# Mutating an antibody Fv against a plasmid stabilization protein

Target, a plasmid stabilization protein from Pseudomonadota: MKLSYEFNPIAEIELEQAVEYYESLLPGKGQELLDVAEEAIDFICTHPEASECRRGNIRSKVLLPAHRWHYTIHYRIKGEMILILAFAHQKQQPYYWLSRQ

Starting Fv: VH: DVQLQESGPSLVKPSQTLSLTCSVTGDDIALNSWSWIRKFPGNRLEYMGYVAFDGVIAYNPSLKSRISITRDTSKNQYYLDLNSVTTEDTATYYCANTDGEYWGQGTLVTVSA VL: DIVLTQSPATLSVTPGNSVSLSCRASQSIEKYLHWYQQKSHESPRLLIKYASERASGIPSRFRGRGRGTRFRLSINSVETEDFGMYFCQQVYTTNLTFGGGTKLEIK

The starting Fv sits on a loop running from Leu64 to His70 of the target, and also reaches His89 and the helix carrying Tyr22 and Leu25. Numbering is sequential along each chain. Binder residues are marked VH or VL, and unmarked residues belong to the target. All structures and binding outcomes here are computed, not measured. The starting Fv is the first lead.

## VH A52S

Problem: What does adding a hydroxyl in CDR-H2 do?

Solution: Predicted affinity is about the same. VH Ser52, like the alanine, only grazes His67 and His70, so the hydroxyl seems to add little. Nearby, VH Phe53 loses its packing on Leu25. The lead is unchanged.

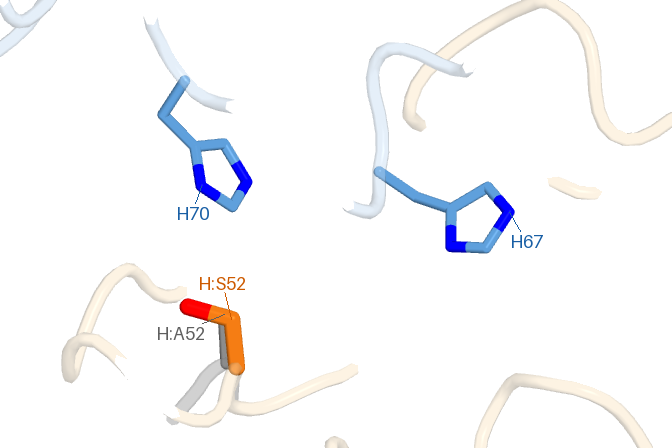
VH A52S beside His67 and His70, with the old side chain gray, the new one orange and target residues blue. Only one of the repeated predictions is pictured each time, with dashes for its possible hydrogen bonds; some don't hold up in repeat predictions, and the text doesn't count them.

## VH Y50H + VH D99N + VL Y92F

Problem: How do three fairly conservative mutations fare together?

Solution: The mutant is predicted to bind worse and is dropped. In the lead, VH Tyr50 packs on His67, VH Asp99 forms a salt bridge with Arg68, and VL Tyr92 lies against Leu64. Asparagine removes the bridge's negative charge, but the mutant cannot be placed reliably, and no single mutation can be blamed.

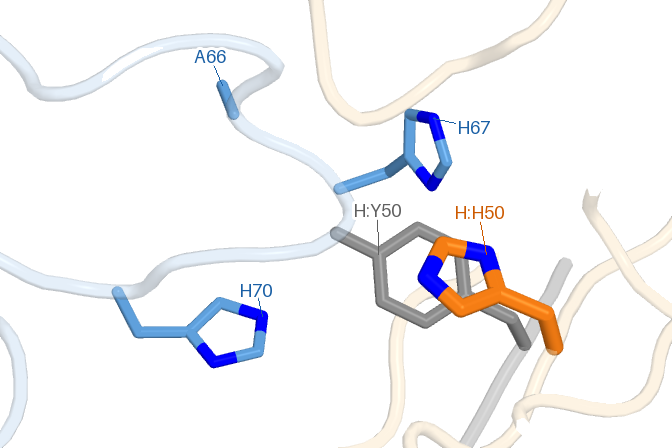
VH Y50H with Ala66, His67 and His70.

## VH D99Y

Problem: What if an aromatic ring replaces this CDR-H3 aspartate?

Solution: Predicted affinity falls, so VH Asp99 stays. The mutant's pose is uncertain, but neutral tyrosine cannot form a salt bridge with Arg68, which probably explains the loss.

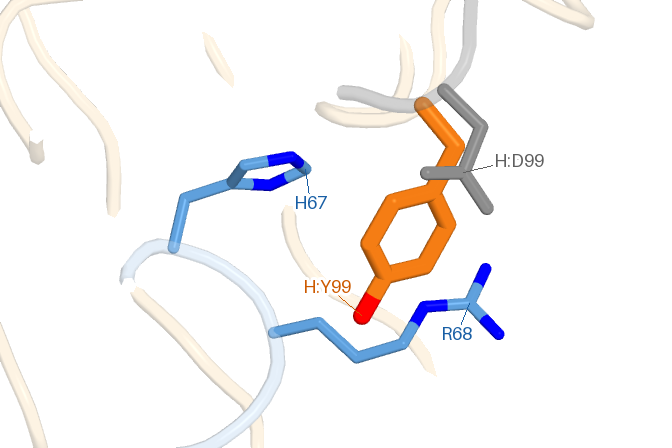
VH D99Y with His67 and Arg68.

## VH Y50I

Problem: How does an aliphatic side chain compare with this CDR-H2 tyrosine?

Solution: The mutant is predicted to bind far worse and is discarded. No dependable pose emerges. VH Tyr50 offers His67 a broad, flat ring, which the shorter, branched isoleucine presumably cannot imitate.

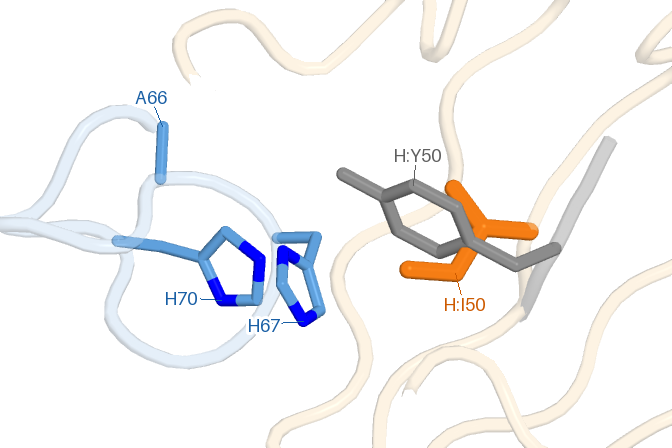
VH Y50I with Ala66, His67 and His70.

## VH T98S + VL Y92I + VL T93D

Problem: What follows from changing both CDR3 loops at once?

Solution: Predicted affinity holds roughly steady, and the lead stays. VH Ser98 lacks threonine's methyl group and only brushes His67, where the threonine packed. VL Ile92 keeps the packing on Leu64 and adds a backbone-to-backbone hydrogen bond with Ala66, while the VL Val91 backbone bonds to His67. VL Asp93, like the threonine before it, hardly meets Ala66 or His67. Gains and losses may cancel.

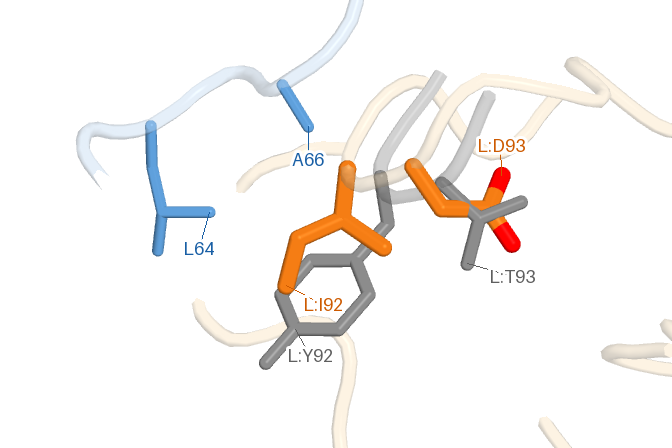
VL Y92I + VL T93D with Leu64 and Ala66.

## VH L31V

Problem: What does a shorter hydrophobic side chain do in CDR-H1?

Solution: The mutant is predicted to bind about as well as the current lead, which is retained. VH Leu31 skims Leu25, whereas VH Val31 packs on Leu26. Either residue seems adequate beside this nonpolar patch.

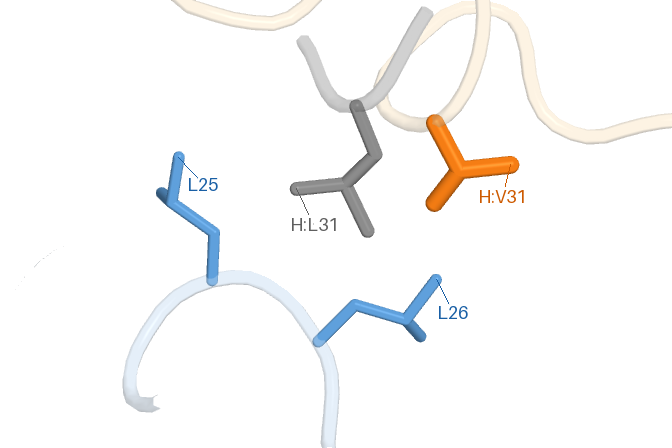
VH L31V with Leu25 and Leu26.

## VL L96M

Problem: How does flexible methionine compare with leucine in CDR-L3?

Solution: There is no real change in predicted affinity, and VL Leu96 stays. Both side chains pack on His67, suggesting that either supplies enough nonpolar surface. VH Leu31 also picks up contact with Leu26, without evident benefit.

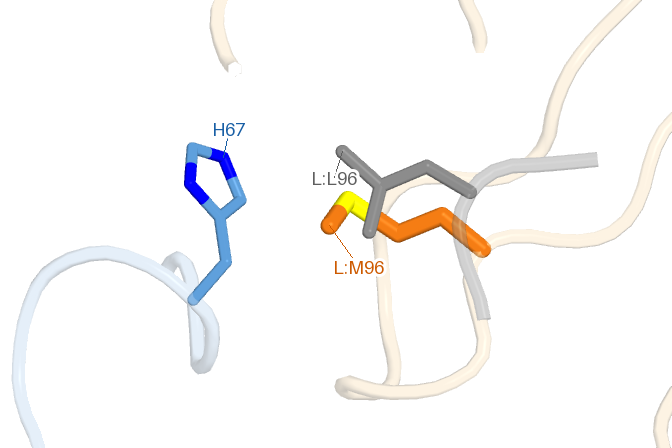
VL L96M with His67.

## VH V56Y

Problem: What happens when a CDR-H2 valine becomes a large aromatic residue?

Solution: Predicted affinity rises, and this mutant becomes the current lead. VH Val56 packs only on His70, while VH Tyr56 keeps that contact and extends to His89 and Lys91. The ring probably helps by covering surface beyond valine's reach, since it can lie against both histidine rings and lysine's hydrocarbon stem.

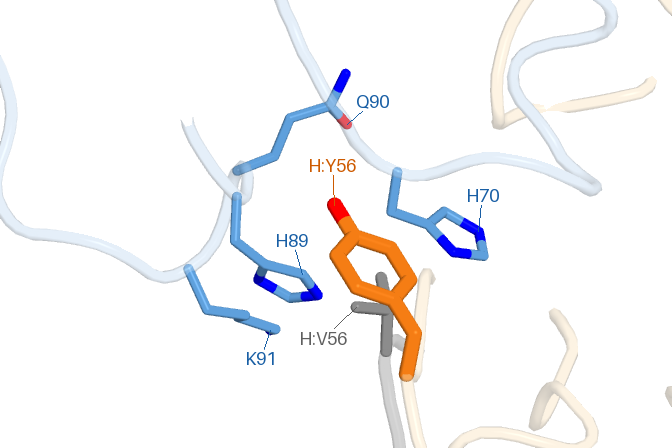
VH V56Y with His70, His89, Gln90 and Lys91.

## VH L31S + VH Y50R + VL Y32D

Problem: What is the effect of one polar and two charged replacements?

Solution: Predicted affinity decreases sharply, and the mutant is set aside. In the current lead, VH Tyr50 packs on His67 and hydrogen-bonds to His70, VL Tyr32 covers Leu64 and Pro65, and VH Leu31 lightly touches Leu25 and Leu26. The mutant has no trustworthy pose. Replacing two contact rings with charges, which are costly to bury, is a plausible cause, though the effects cannot be separated.

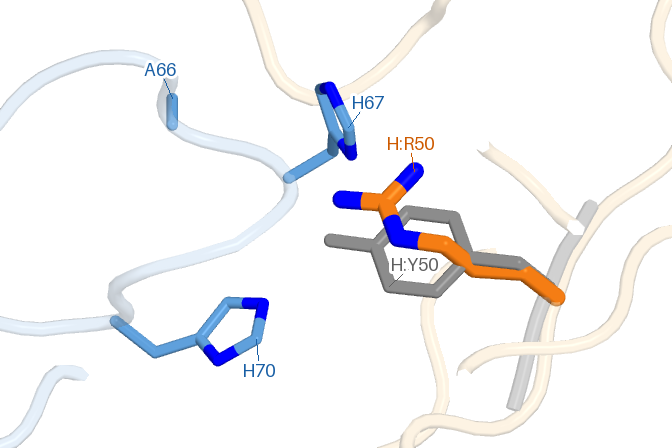
VH Y50R, laid onto the earlier design's pose, with Ala66, His67 and His70.

## VH A52S + VL Y92I + VL T94Q

Problem: How do two previously tried mutations behave alongside a glutamine in CDR-L3?

Solution: The mutant is predicted to bind better, and all three mutations carry forward. VL Thr94 simply packed on Ala66. The longer VL Gln94 keeps that contact and hydrogen-bonds to both the Ala66 backbone and Gln90. VL Ile92 again packs on Leu64 and pairs its backbone with that of Ala66, while VH Ser52 remains marginal to His70.

Elsewhere, new hydrogen bonds link VH Tyr50 to the His67 backbone, the VL Val91 backbone to His67, and VL Tyr50 to Arg68, although VL Glu30 loses a salt bridge with Lys61. The richer network may explain the gain. Glutamine is a tempting candidate, but it is never tested alone.

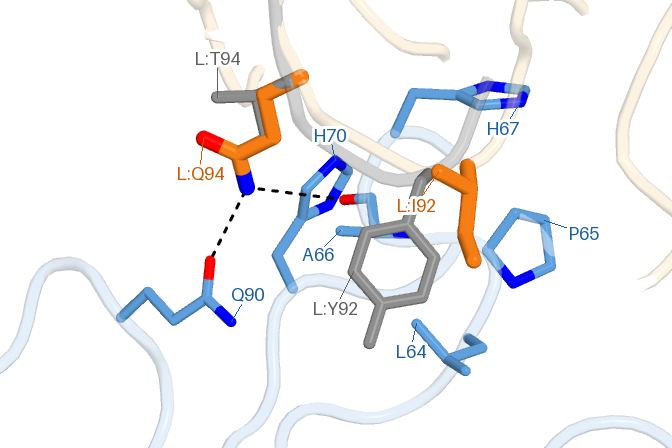
VL T94Q + VL Y92I with Leu64, Pro65, Ala66, His67 and Gln90.

## VH D54Y + VL Y32I + VL T93E

Problem: What results from moving a ring into CDR-H2, taking one out of CDR-L1 and adding an acid to CDR-L3?

Solution: The mutant is predicted to bind much worse and is not kept. Its placement is too uncertain to read contacts from. In the lead, VH Asp54 hydrogen-bonds to Tyr22 and His70, and VL Tyr32 packs on Leu64 and Pro65. Changing these seems likelier to matter than changing VL Thr93, which scarcely contacts the target.

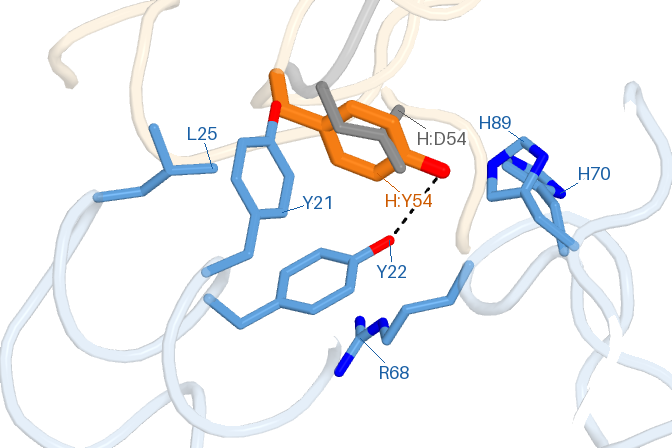
VH D54Y with Tyr22, Leu25, His70 and His89.

## VH D54I

Problem: How does a hydrophobic residue fare in place of this aspartate?

Solution: Predicted affinity falls steeply, so VH Asp54 remains. VH Ile54 packs on Tyr22, Leu25 and His70, but its side chain cannot hydrogen-bond, and VH Tyr50 also loses its bond to His70. The polar groups of Tyr22 and His70 apparently need a partner more than they need nonpolar cover.

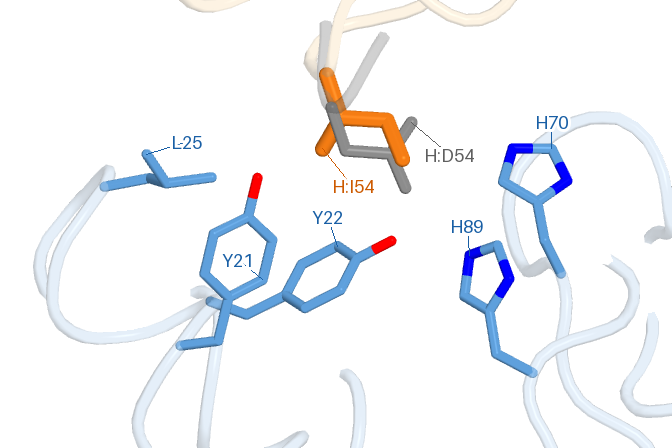
VH D54I with Tyr22, Leu25, His70 and His89.

## VL Y32V

Problem: What does valine do in place of the CDR-L1 tyrosine?

Solution: A large decrease in predicted affinity leaves the lead as it is. VL Val32 hardly reaches Leu64 and Pro65, where the ring packed. Hydrogen bonds also vanish between VH Tyr50 and the His67 backbone, VH Asp54 and His70, and VL Tyr50 and Arg68. The returning salt bridge from VL Glu30 to Lys61 does not compensate. The ring may help seat the whole target loop.

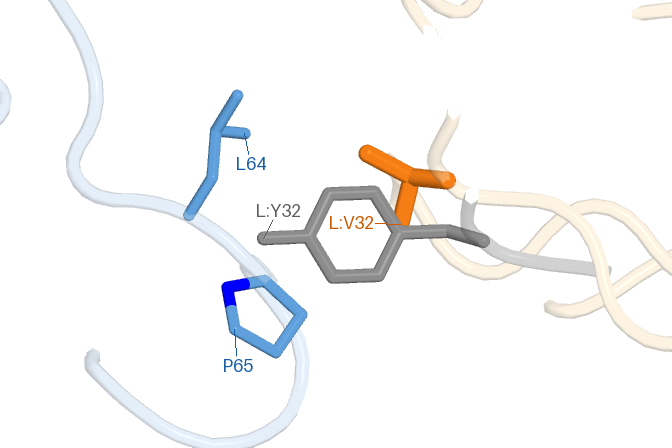
VL Y32V with Leu64 and Pro65.

## VH Y56V + VL I92Y + VL T93G

Problem: What happens when two positions revert and a glycine enters CDR-L3?

Solution: This mutant is predicted to bind far worse and is passed over. VH Val56 retains His70 but gives up His89 and Lys91. VL Tyr92 keeps both the Leu64 packing and the backbone bond with Ala66, so that bond does not require isoleucine. VL Gly93 stays peripheral, while the bonds from VL Tyr50 to Arg68 and VL Val91 to His67 disappear. Losing the VH Tyr56 ring probably contributes, and glycine's flexibility may too.

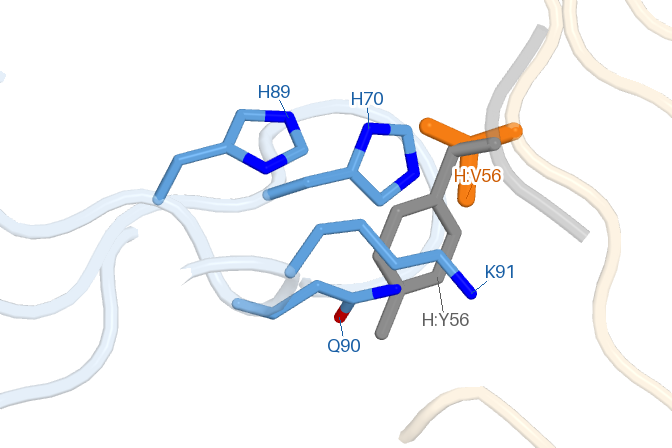
VH Y56V with His70, His89, Gln90 and Lys91.

## VH F53W + VH Y56N + VL Y32G

Problem: What comes of enlarging one aromatic side chain and removing two others?

Solution: Predicted affinity decreases greatly, and the current lead stands. The mutant yields no reliable pose. It lacks the VH Tyr56 ring against His70, His89 and Lys91, and the VL Tyr32 ring against Leu64 and Pro65. Those losses could suffice, so little is learned about tryptophan replacing VH Phe53, which lies on Tyr22, Leu25 and Lys29.

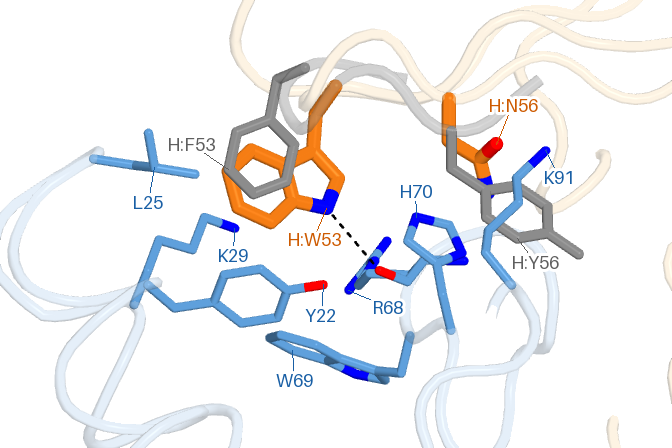
VH F53W + VH Y56N with Tyr22, Leu25, Lys29, His70 and Lys91.

## VH F53I

Problem: How does isoleucine compare with phenylalanine beside the target's helix?

Solution: Predicted affinity increases, making this mutant the current lead. VH Ile53 packs only on Leu25, giving up Tyr22 and Lys29. VH Asp54 gains a hydrogen bond to His89, while VH Tyr56 stops packing on that residue. The smaller side chain may let the neighbouring aspartate settle better, though the contacts alone do not fully explain the gain.

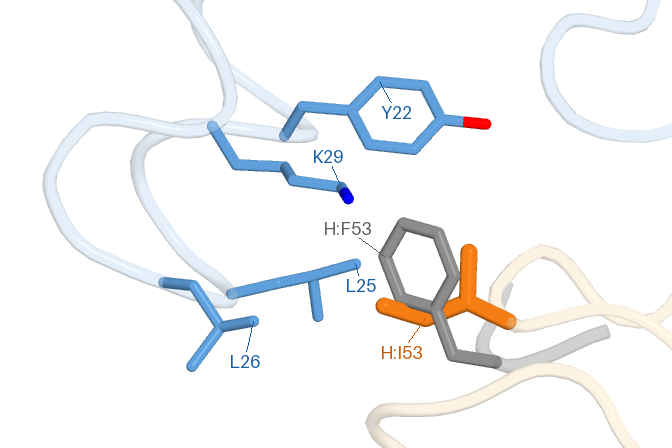
VH F53I with Tyr22, Leu25, Leu26 and Lys29.

## The resulting design

The best design carries VH A52S + VH F53I + VH V56Y + VL Y92I + VL T94Q. It is predicted to bind far better than the starting Fv, and its interface is modelled with confidence.

Final Fv: VH: DVQLQESGPSLVKPSQTLSLTCSVTGDDIALNSWSWIRKFPGNRLEYMGYVSIDGYIAYNPSLKSRISITRDTSKNQYYLDLNSVTTEDTATYYCANTDGEYWGQGTLVTVSA VL: DIVLTQSPATLSVTPGNSVSLSCRASQSIEKYLHWYQQKSHESPRLLIKYASERASGIPSRFRGRGRGTRFRLSINSVETEDFGMYFCQQVITQNLTFGGGTKLEIK

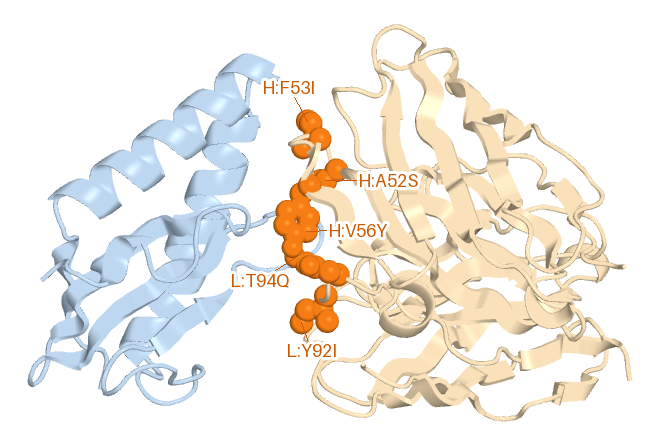
The whole final complex, with the target pale blue, the binder pale orange and side chains that differ from the start as orange spheres.

## What this target wants

The predictions favor aromatic cover on the target's central loop: VH Tyr50 on His67, VL Tyr32 on Leu64 and Pro65, and VH Tyr56 on His70 and Lys91. They also favor two acidic anchors, VH Asp54 for Tyr22, His70 and His89, and VH Asp99 for Arg68. Against Leu25, isoleucine is preferred to phenylalanine at VH 53. In CDR-L3, VL Ile92 and VL Gln94 accompany a favorable hydrogen-bond network around Ala66, His67 and Gln90, although their separate contributions are unknown.

Conservative swaps at VH 31, VH 52 and VL 96 make little predicted difference. The changes to avoid are shrinking those three tyrosines or trading either aspartate for a hydrophobic or aromatic residue, even one that adds packing.